The target is a GST N-terminal domain-containing protein from Bacillales.

Target sequence: MERSFYYPVSWSEAHRYKSVLDEEGLPYEVLSPLDLPVLGEGQVAIVFPSIPLRSYVWVRTLFASDGIGYPDPFAREIWLKK

Starting nanobody, numbered sequentially along the chain: EVQLVESGGGVVQPGGSLRLSCAASGFTSSILIMYWYRQAAGIERELIASILPDGSAKYVDSVKGRFTISRDNSENTMYLQMNSLRAEDTGLYYCAAVVRPSGSSYPSIDRYWGQGTLVTVSS

Backbone model:
Amino acid sequence: MERSFYYPVSWSEAHRYKSVLDEEGLPYEVLSPLDLPVLGEGQVAIVFPSIPLRSYVWVRTLFASDGIGYPDPFAREIWLKK
Amino acid sequence: EVQLVESGGGVVQPGGSLRLSCAASGFTSSILIMYWYRQAAGIERELIASILPDGSAKYVDSVKGRFTISRDNSENTMYLQMNSLRAEDTGLYYCAAVVRPSGSSYPSIDRYWGQGTLVTVSS
Repeated sequence: MERSFYYPVSWSEAHRYKSVLDEEGLPYEVLSPLDLPVLGEGQVAIVFPSIPLRSYVWVRTLFASDGIGYPDPFAREIWLKK
Repeated sequence: EVQLVESGGGVVQPGGSLRLSCAASGFTSSILIMYWYRQAAGIERELIASILPDGSAKYVDSVKGRFTISRDNSENTMYLQMNSLRAEDTGLYYCAAVVRPSGSSYPSIDRYWGQGTLVTVSS
């Protein structure tokens, strides 16, 4: 799945968001700090691909904010190459 | 704590109309998404419609064009206008809401359910 934007949520709350997203039929994946090191301890990321605008409006309503742009692979490569 | 109370169910003939209401009450919370579900005997509960605070709505195909969901944010009330009712629309209709507790510094959500209102479509 492509990765376009994400929302950090606490590990303990992740299941509540997953339940609502599954019912809506939206595509997402859940990543840990092992996959997304910007996350703090006790956090996971709910990651979305590019989705239609009407679905994005639904998503930002659920999270009460715009998503965070998923890190550019170029930005990760910069850290590794330096 | 949010409480949801449905009303407006009843017995109607095929082709008839009903208007369901779902009144939300309780301590302060932001109501993010509201839903109507229905459950016919022997079948799992089915999501049929949802609505956002801005009035944007979604429907399952079986009710699209016949049912209209709406909400009054000032009264914390949601409605389902059901037209052209069919026998297969018979069932127990539930409202539900996803809310954000006030005062939370990090996103947290809860889902609440009503007790249901019975709709019977029979000739």

All structures and binding outcomes here come from computation, not measurement.

## Round 1: Y35R + D110E

The binder's Tyr35 grazes target Val20, Glu23 and Trp58, while its Asp110 forms a salt bridge with target Arg16. The swaps come out ahead in the prediction and give us the working design.

Arg35 bridges to both target Glu23 and Glu24 and hydrogen-bonds to the Val20 backbone. Since Glu110 loses the old salt bridge, the gain probably comes from placing a positive charge beside two carboxylates.

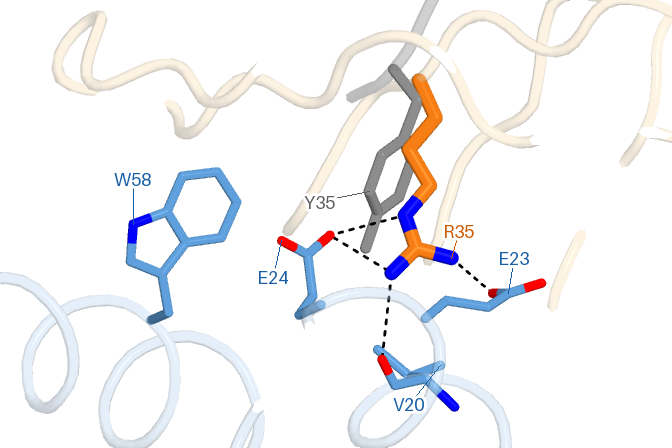
Y35R beside Val20, Glu23, Glu24 and Trp58, with the old side chain gray, the new one orange and target residues blue. The close-ups each come from a single predicted structure, whose polar contacts are dashed; some don't hold up in repeat predictions, and the text doesn't count them.

## Round 2: L52I + K58F

In CDR2, Leu52 rests against target Val57, Trp58 and Thr61, and Lys58 pairs with target Glu24 while touching Trp58. Predicted binding is stronger, so both swaps stay.

Ile52 keeps the same partners, while Phe58 trades the salt bridge for packing against target Arg54 and Trp58. A better nonpolar fit may explain this, though neither swap is isolated.

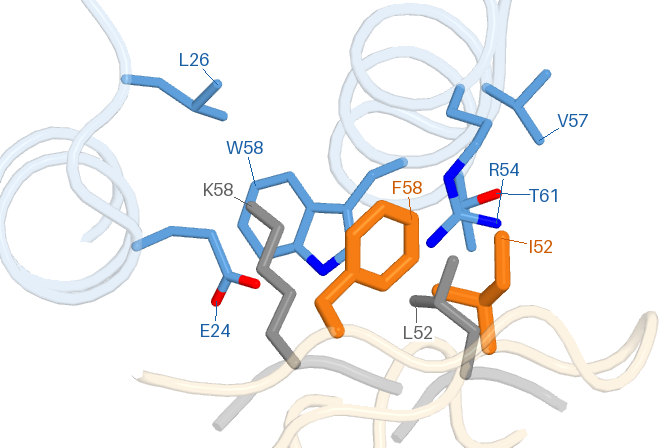
L52I + K58F among target Glu24, Arg54, Val57, Trp58 and Thr61.

## Round 3: R35Y + Y106A

The binder's Arg35 holds target Glu23 and Glu24, and its Tyr106 lies against target Ser10 and Glu13. By the model, this variant is far less likely to bind.

Tyr35 only skims the surface, and Ala106 finds no lasting partner. I suspect the lost salt bridges, although both positions give up contacts.

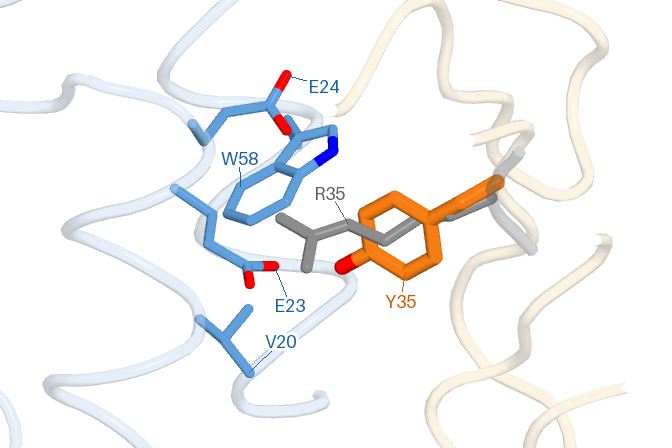
R35Y near target Val20, Glu23, Glu24 and Trp58.

## Round 4: I33Y + I52L

The binder's Ile33 touches target Trp58 and Leu62, and its Ile52 covers target Val57, Trp58 and Thr61. The pair falls far behind in the prediction.

The model cannot place this variant reliably, so contacts offer no explanation. Leu52 was accommodated earlier, but that is not enough to blame Tyr33 alone.

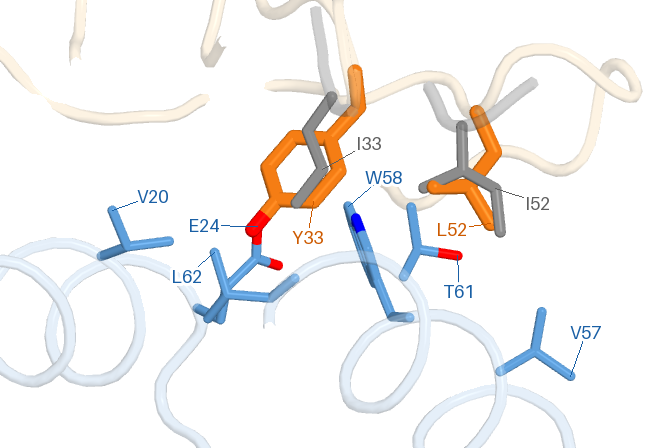
I33Y + I52L with target Val20, Glu24, Val57, Trp58, Thr61 and Leu62.

## Round 5: R35W + I109W

Tryptophans replace the binder's Arg35, partner of the two target glutamates, and its Ile109, which contacts target Arg16, Tyr17 and Leu62. Predicted binding is much weaker.

Both rings reach target Val20, and Trp35 hydrogen-bonds to target Glu24, but the salt bridges from position 35 disappear. Extra nonpolar surface apparently cannot substitute for charge pairing.

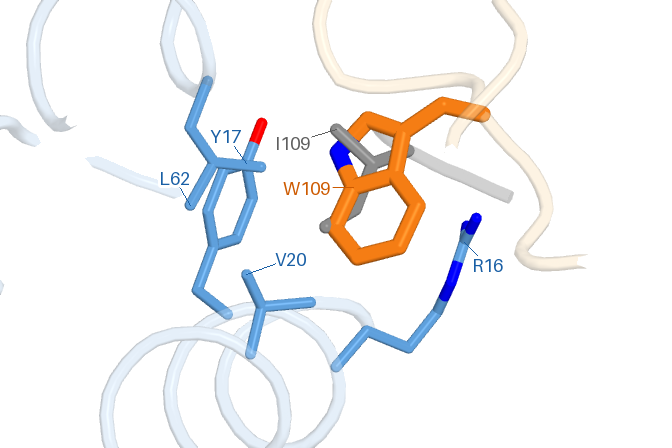
I109W against target Arg16, Tyr17, Val20 and Leu62.

## Round 6: I33Y + F58K + Y106G

In the working design, still that of round 2, Ile33 meets target Trp58 and Leu62, Phe58 meets target Arg54 and Trp58, and Tyr106 meets target Ser10 and Glu13. This combination comes out far ahead in the prediction, and all three swaps carry forward.

Tyr33 spans two helical stretches of the target, touching Val20 and Glu24 on one and Trp58, Thr61 and Leu62 on the other, with a hydrogen bond to the Trp58 backbone. Lys58 regains target Glu24, while Gly106 makes no stable contact. Tyrosine's reach plausibly drives the gain, but round 4 suggests that it depends on the residues at binder positions 52, 58 or 106.

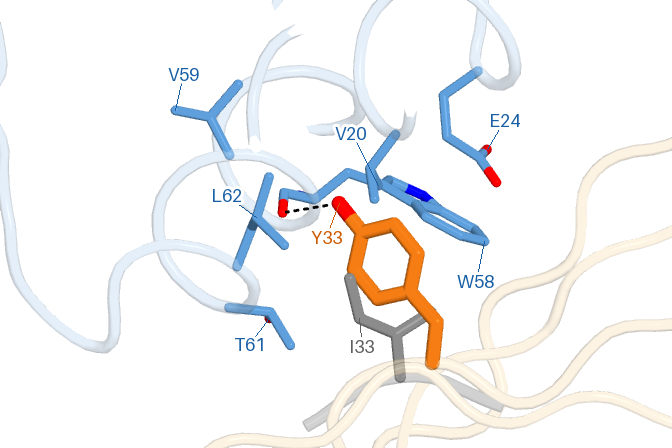
I33Y among target Val20, Glu24, Trp58, Thr61 and Leu62.

## Round 7: I52T + K58L + V98L

The binder's Ile52 and Lys58 both touch target Trp58, with the lysine also bonding to target Glu24; its Val98 sits on target Val20. The model rates binding far less likely.

No dependable pose emerges. Lost charge pairing and reduced nonpolar surface at position 52 are possible causes.

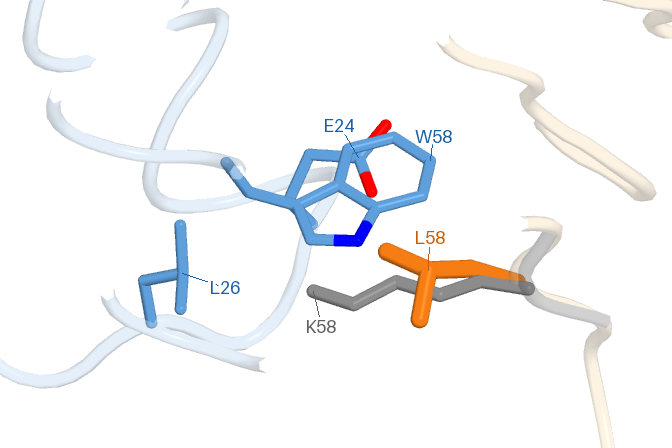
K58L overlaid on the earlier pose, near target Glu24, Leu26 and Trp58.

## Round 8: Y33I + R35Y

These swaps restore the starting residues where the binder's Tyr33 spans the helices and its Arg35 holds the glutamates. Predicted binding weakens sharply.

Ile33 retains only target Glu24 and Trp58, and Tyr35 offers target Glu23 a neutral hydrogen bond. Shorter reach and missing charge probably both matter.

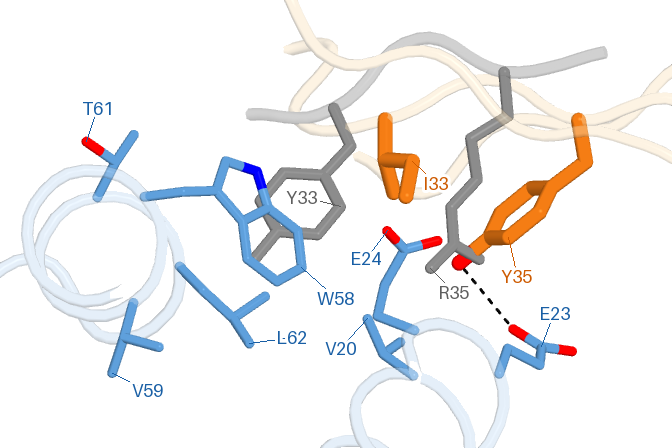
Y33I + R35Y facing target Val20, Glu23, Glu24, Trp58 and Leu62.

## Round 9: I52V + V98I + I109V

The binder's Ile52 contacts target Val57, Trp58 and Thr61, its Val98 target Val20, and its Ile109 target Arg16 and Tyr17. These conservative swaps come out behind in the prediction.

Ile98 and Val109 keep their partners, but Val52 no longer reaches target Val57, and binder Ser56 leaves target Trp58. Looser CDR2 packing may be the cost.

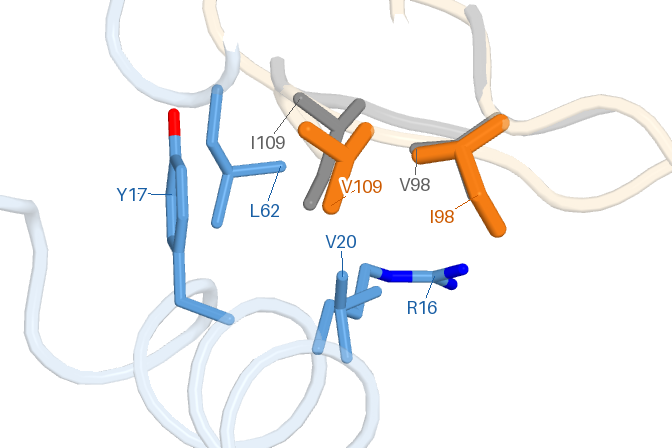
I109V + V98I beside target Arg16, Tyr17, Val20 and Leu62.

## Round 10: Y33N + I109E

Polar side chains replace the binder's helix-spanning Tyr33 and its Ile109, which leans on target Arg16 and Tyr17. Binding becomes much less likely, by the model.

The placement is too uncertain to read. Glutamate might seem suited to a nearby arginine, but both swaps remove packing surface that the site probably needs.

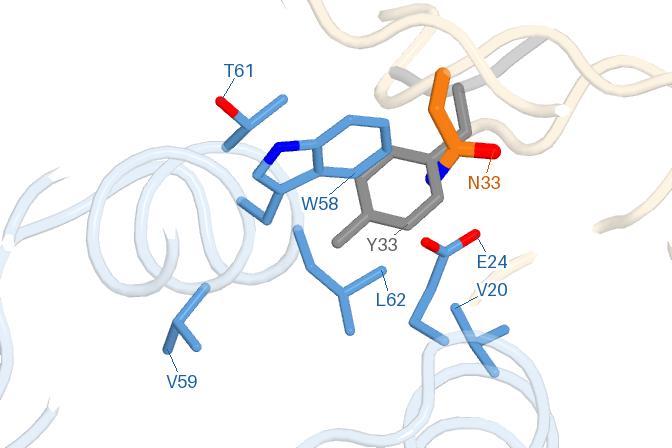
Y33N overlaid on the earlier pose, among target Val20, Glu24, Trp58 and Leu62.

## Round 11: K58L + S108H

The binder's Lys58 pairs with target Glu24, and its Ser108 hydrogen-bonds to target Glu13 and Tyr17. The prediction puts the variant far behind.

Leu58 keeps only target Trp58, while His108 holds target Glu13 and touches Arg16 but loses Tyr17. Round 2 gained without Lys58, so either the lysine matters more alongside Tyr33, or replacing the small serine is costly, or both.

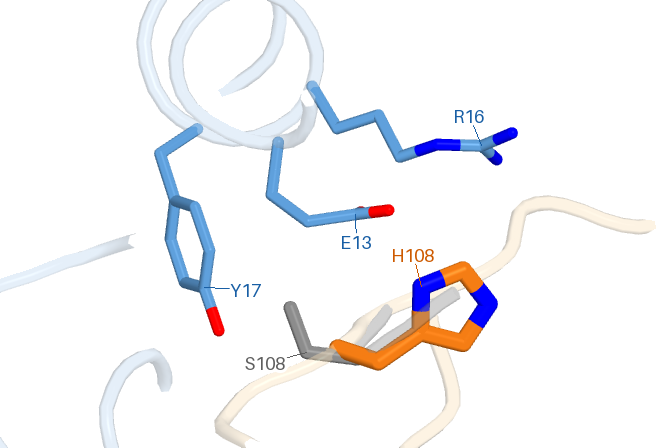
S108H near target Glu13, Arg16 and Tyr17.

## Round 12: I52Y + S108T + I109L

Here the binder's Ile52 sits on the target's Trp58 helix, while its Ser108 and Ile109 engage target Glu13, Arg16 and Tyr17. Predicted binding is far weaker.

The model settles on no convincing arrangement. Tyrosine could crowd position 52, but altered branching in CDR3 could also be responsible.

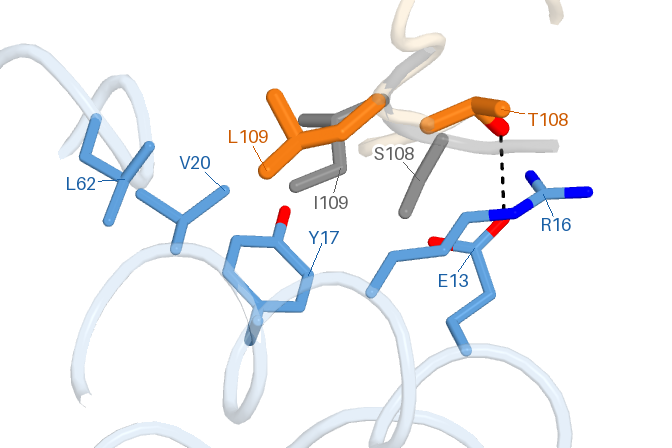
I109L + S108T with target Glu13, Arg16, Tyr17, Val20 and Leu62.

## Round 13: R35Q + D54G + P107G

The binder's Arg35 engages the acidic pair, its Asp54 brushes target Val57, and its Pro107 rests on target Arg16. This set trails far behind in the prediction.

Without a trustworthy pose, I can only argue from chemistry: glutamine cannot form salt bridges, and glycines may loosen the loops.

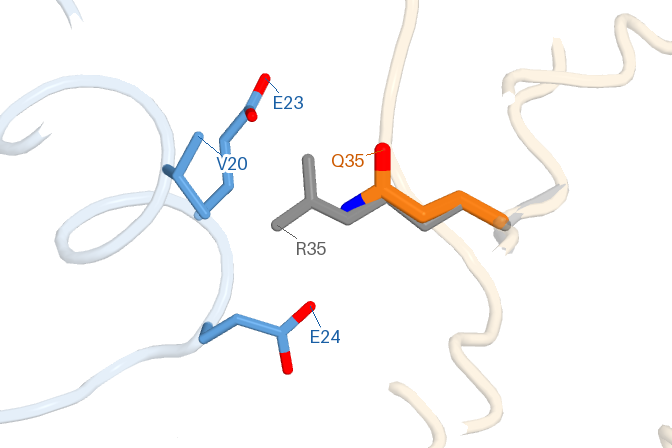
R35Q overlaid on the earlier pose, beside target Val20, Glu23 and Glu24.

## Round 14: L32F + R35G

In CDR1, Leu32 touches target Leu62, and Arg35 bonds to target Val20, Glu23 and Glu24. The model finds the variant much less likely to bind.

Its position on the target is unresolved. Losing arginine is again the likeliest cause, though Phe32 may contribute.

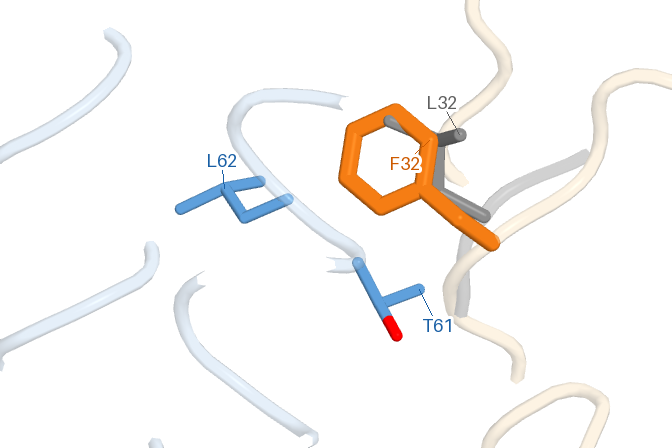
L32F overlaid on the earlier pose, near target Thr61 and Leu62.

## Round 15: L32P + P107L

The binder's Leu32 lies against target Leu62, and its Pro107 against target Arg16. Exchanging the residue types weakens predicted binding.

Pro32 shifts to target Thr61, Leu107 makes only glancing contacts, and binder Ser108 loses its backbone hydrogen bond to target Glu13. Moving proline probably reshapes the loops, and added contacts from binder Ile109 do not compensate.

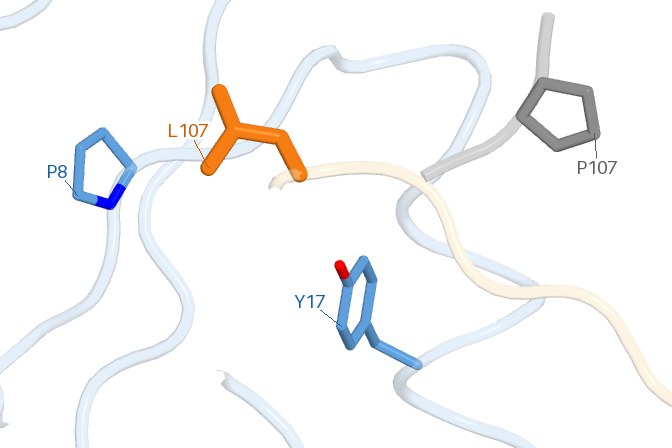
P107L near target Pro8 and Tyr17, with the old binder overlaid on the new pose.

## Round 16: P53Y + I109W

The binder's Pro53 just reaches target Thr61, and its Ile109 contacts target Arg16 and Tyr17. With both aromatics, predicted binding is much weaker.

Tyr53 hardly engages. Trp109 adds target Val20 and Leu62, but binder Arg35, Tyr37 and Ile52 each give up an interaction, suggesting that the bulk displaces the rest of the interface.

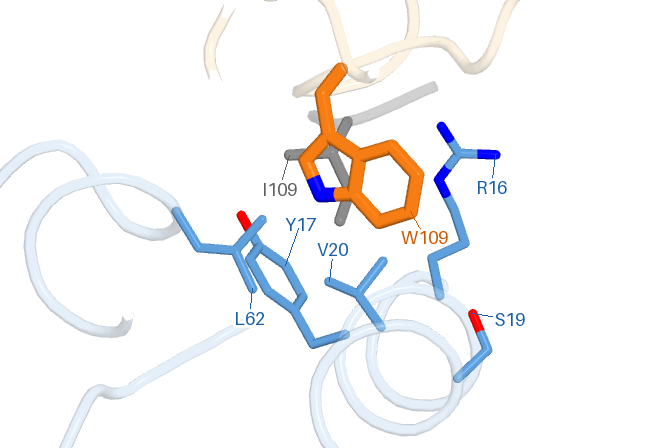
I109W among target Arg16, Tyr17, Ser19, Val20 and Leu62.

## What this target wants

The best design is that of round 6, far ahead of the start in the prediction and carrying I33Y + Y35R + L52I + Y106G + D110E.

Final sequence: EVQLVESGGGVVQPGGSLRLSCAASGFTSSILYMRWYRQAAGIERELIASIIPDGSAKYVDSVKGRFTISRDNSENTMYLQMNSLRAEDTGLYYCAAVVRPSGSSGPSIERYWGQGTLVTVSS

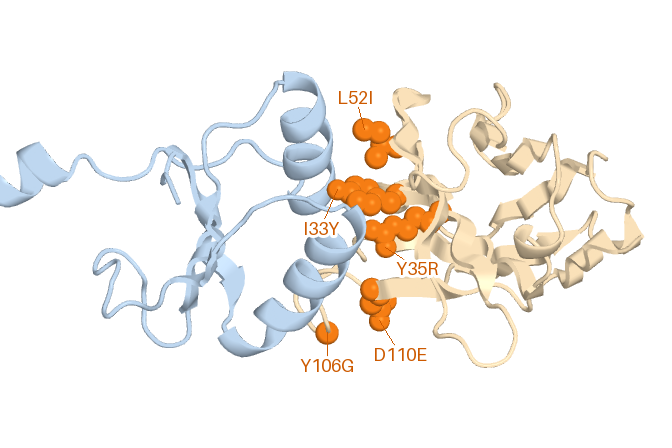
The final complex, with the target pale blue, the binder pale orange and changed side chains as orange spheres.

Because swaps always came in groups, individual preferences are inferred. The predictions favor positive charge facing target Glu23 and Glu24, especially binder Arg35, supported by Lys58 and Arg111. Every variant that replaces Arg35 falls far behind.

Across the target's Val20, Trp58 and Leu62 patch, they favor the ring and hydroxyl of binder Tyr33, in the company of Ile52, Lys58 and Gly106. Along target Glu13, Arg16 and Tyr17, they favor a CDR3 with rigid Pro107, small hydrogen-bonding Ser108 and medium-sized nonpolar Ile109.

They disfavor combinations that neutralize binder position 35, shrink 33 or 52, or put tryptophan or glutamate at 109. Extra contacts seem of little help when the central charge pairing and packing are disturbed.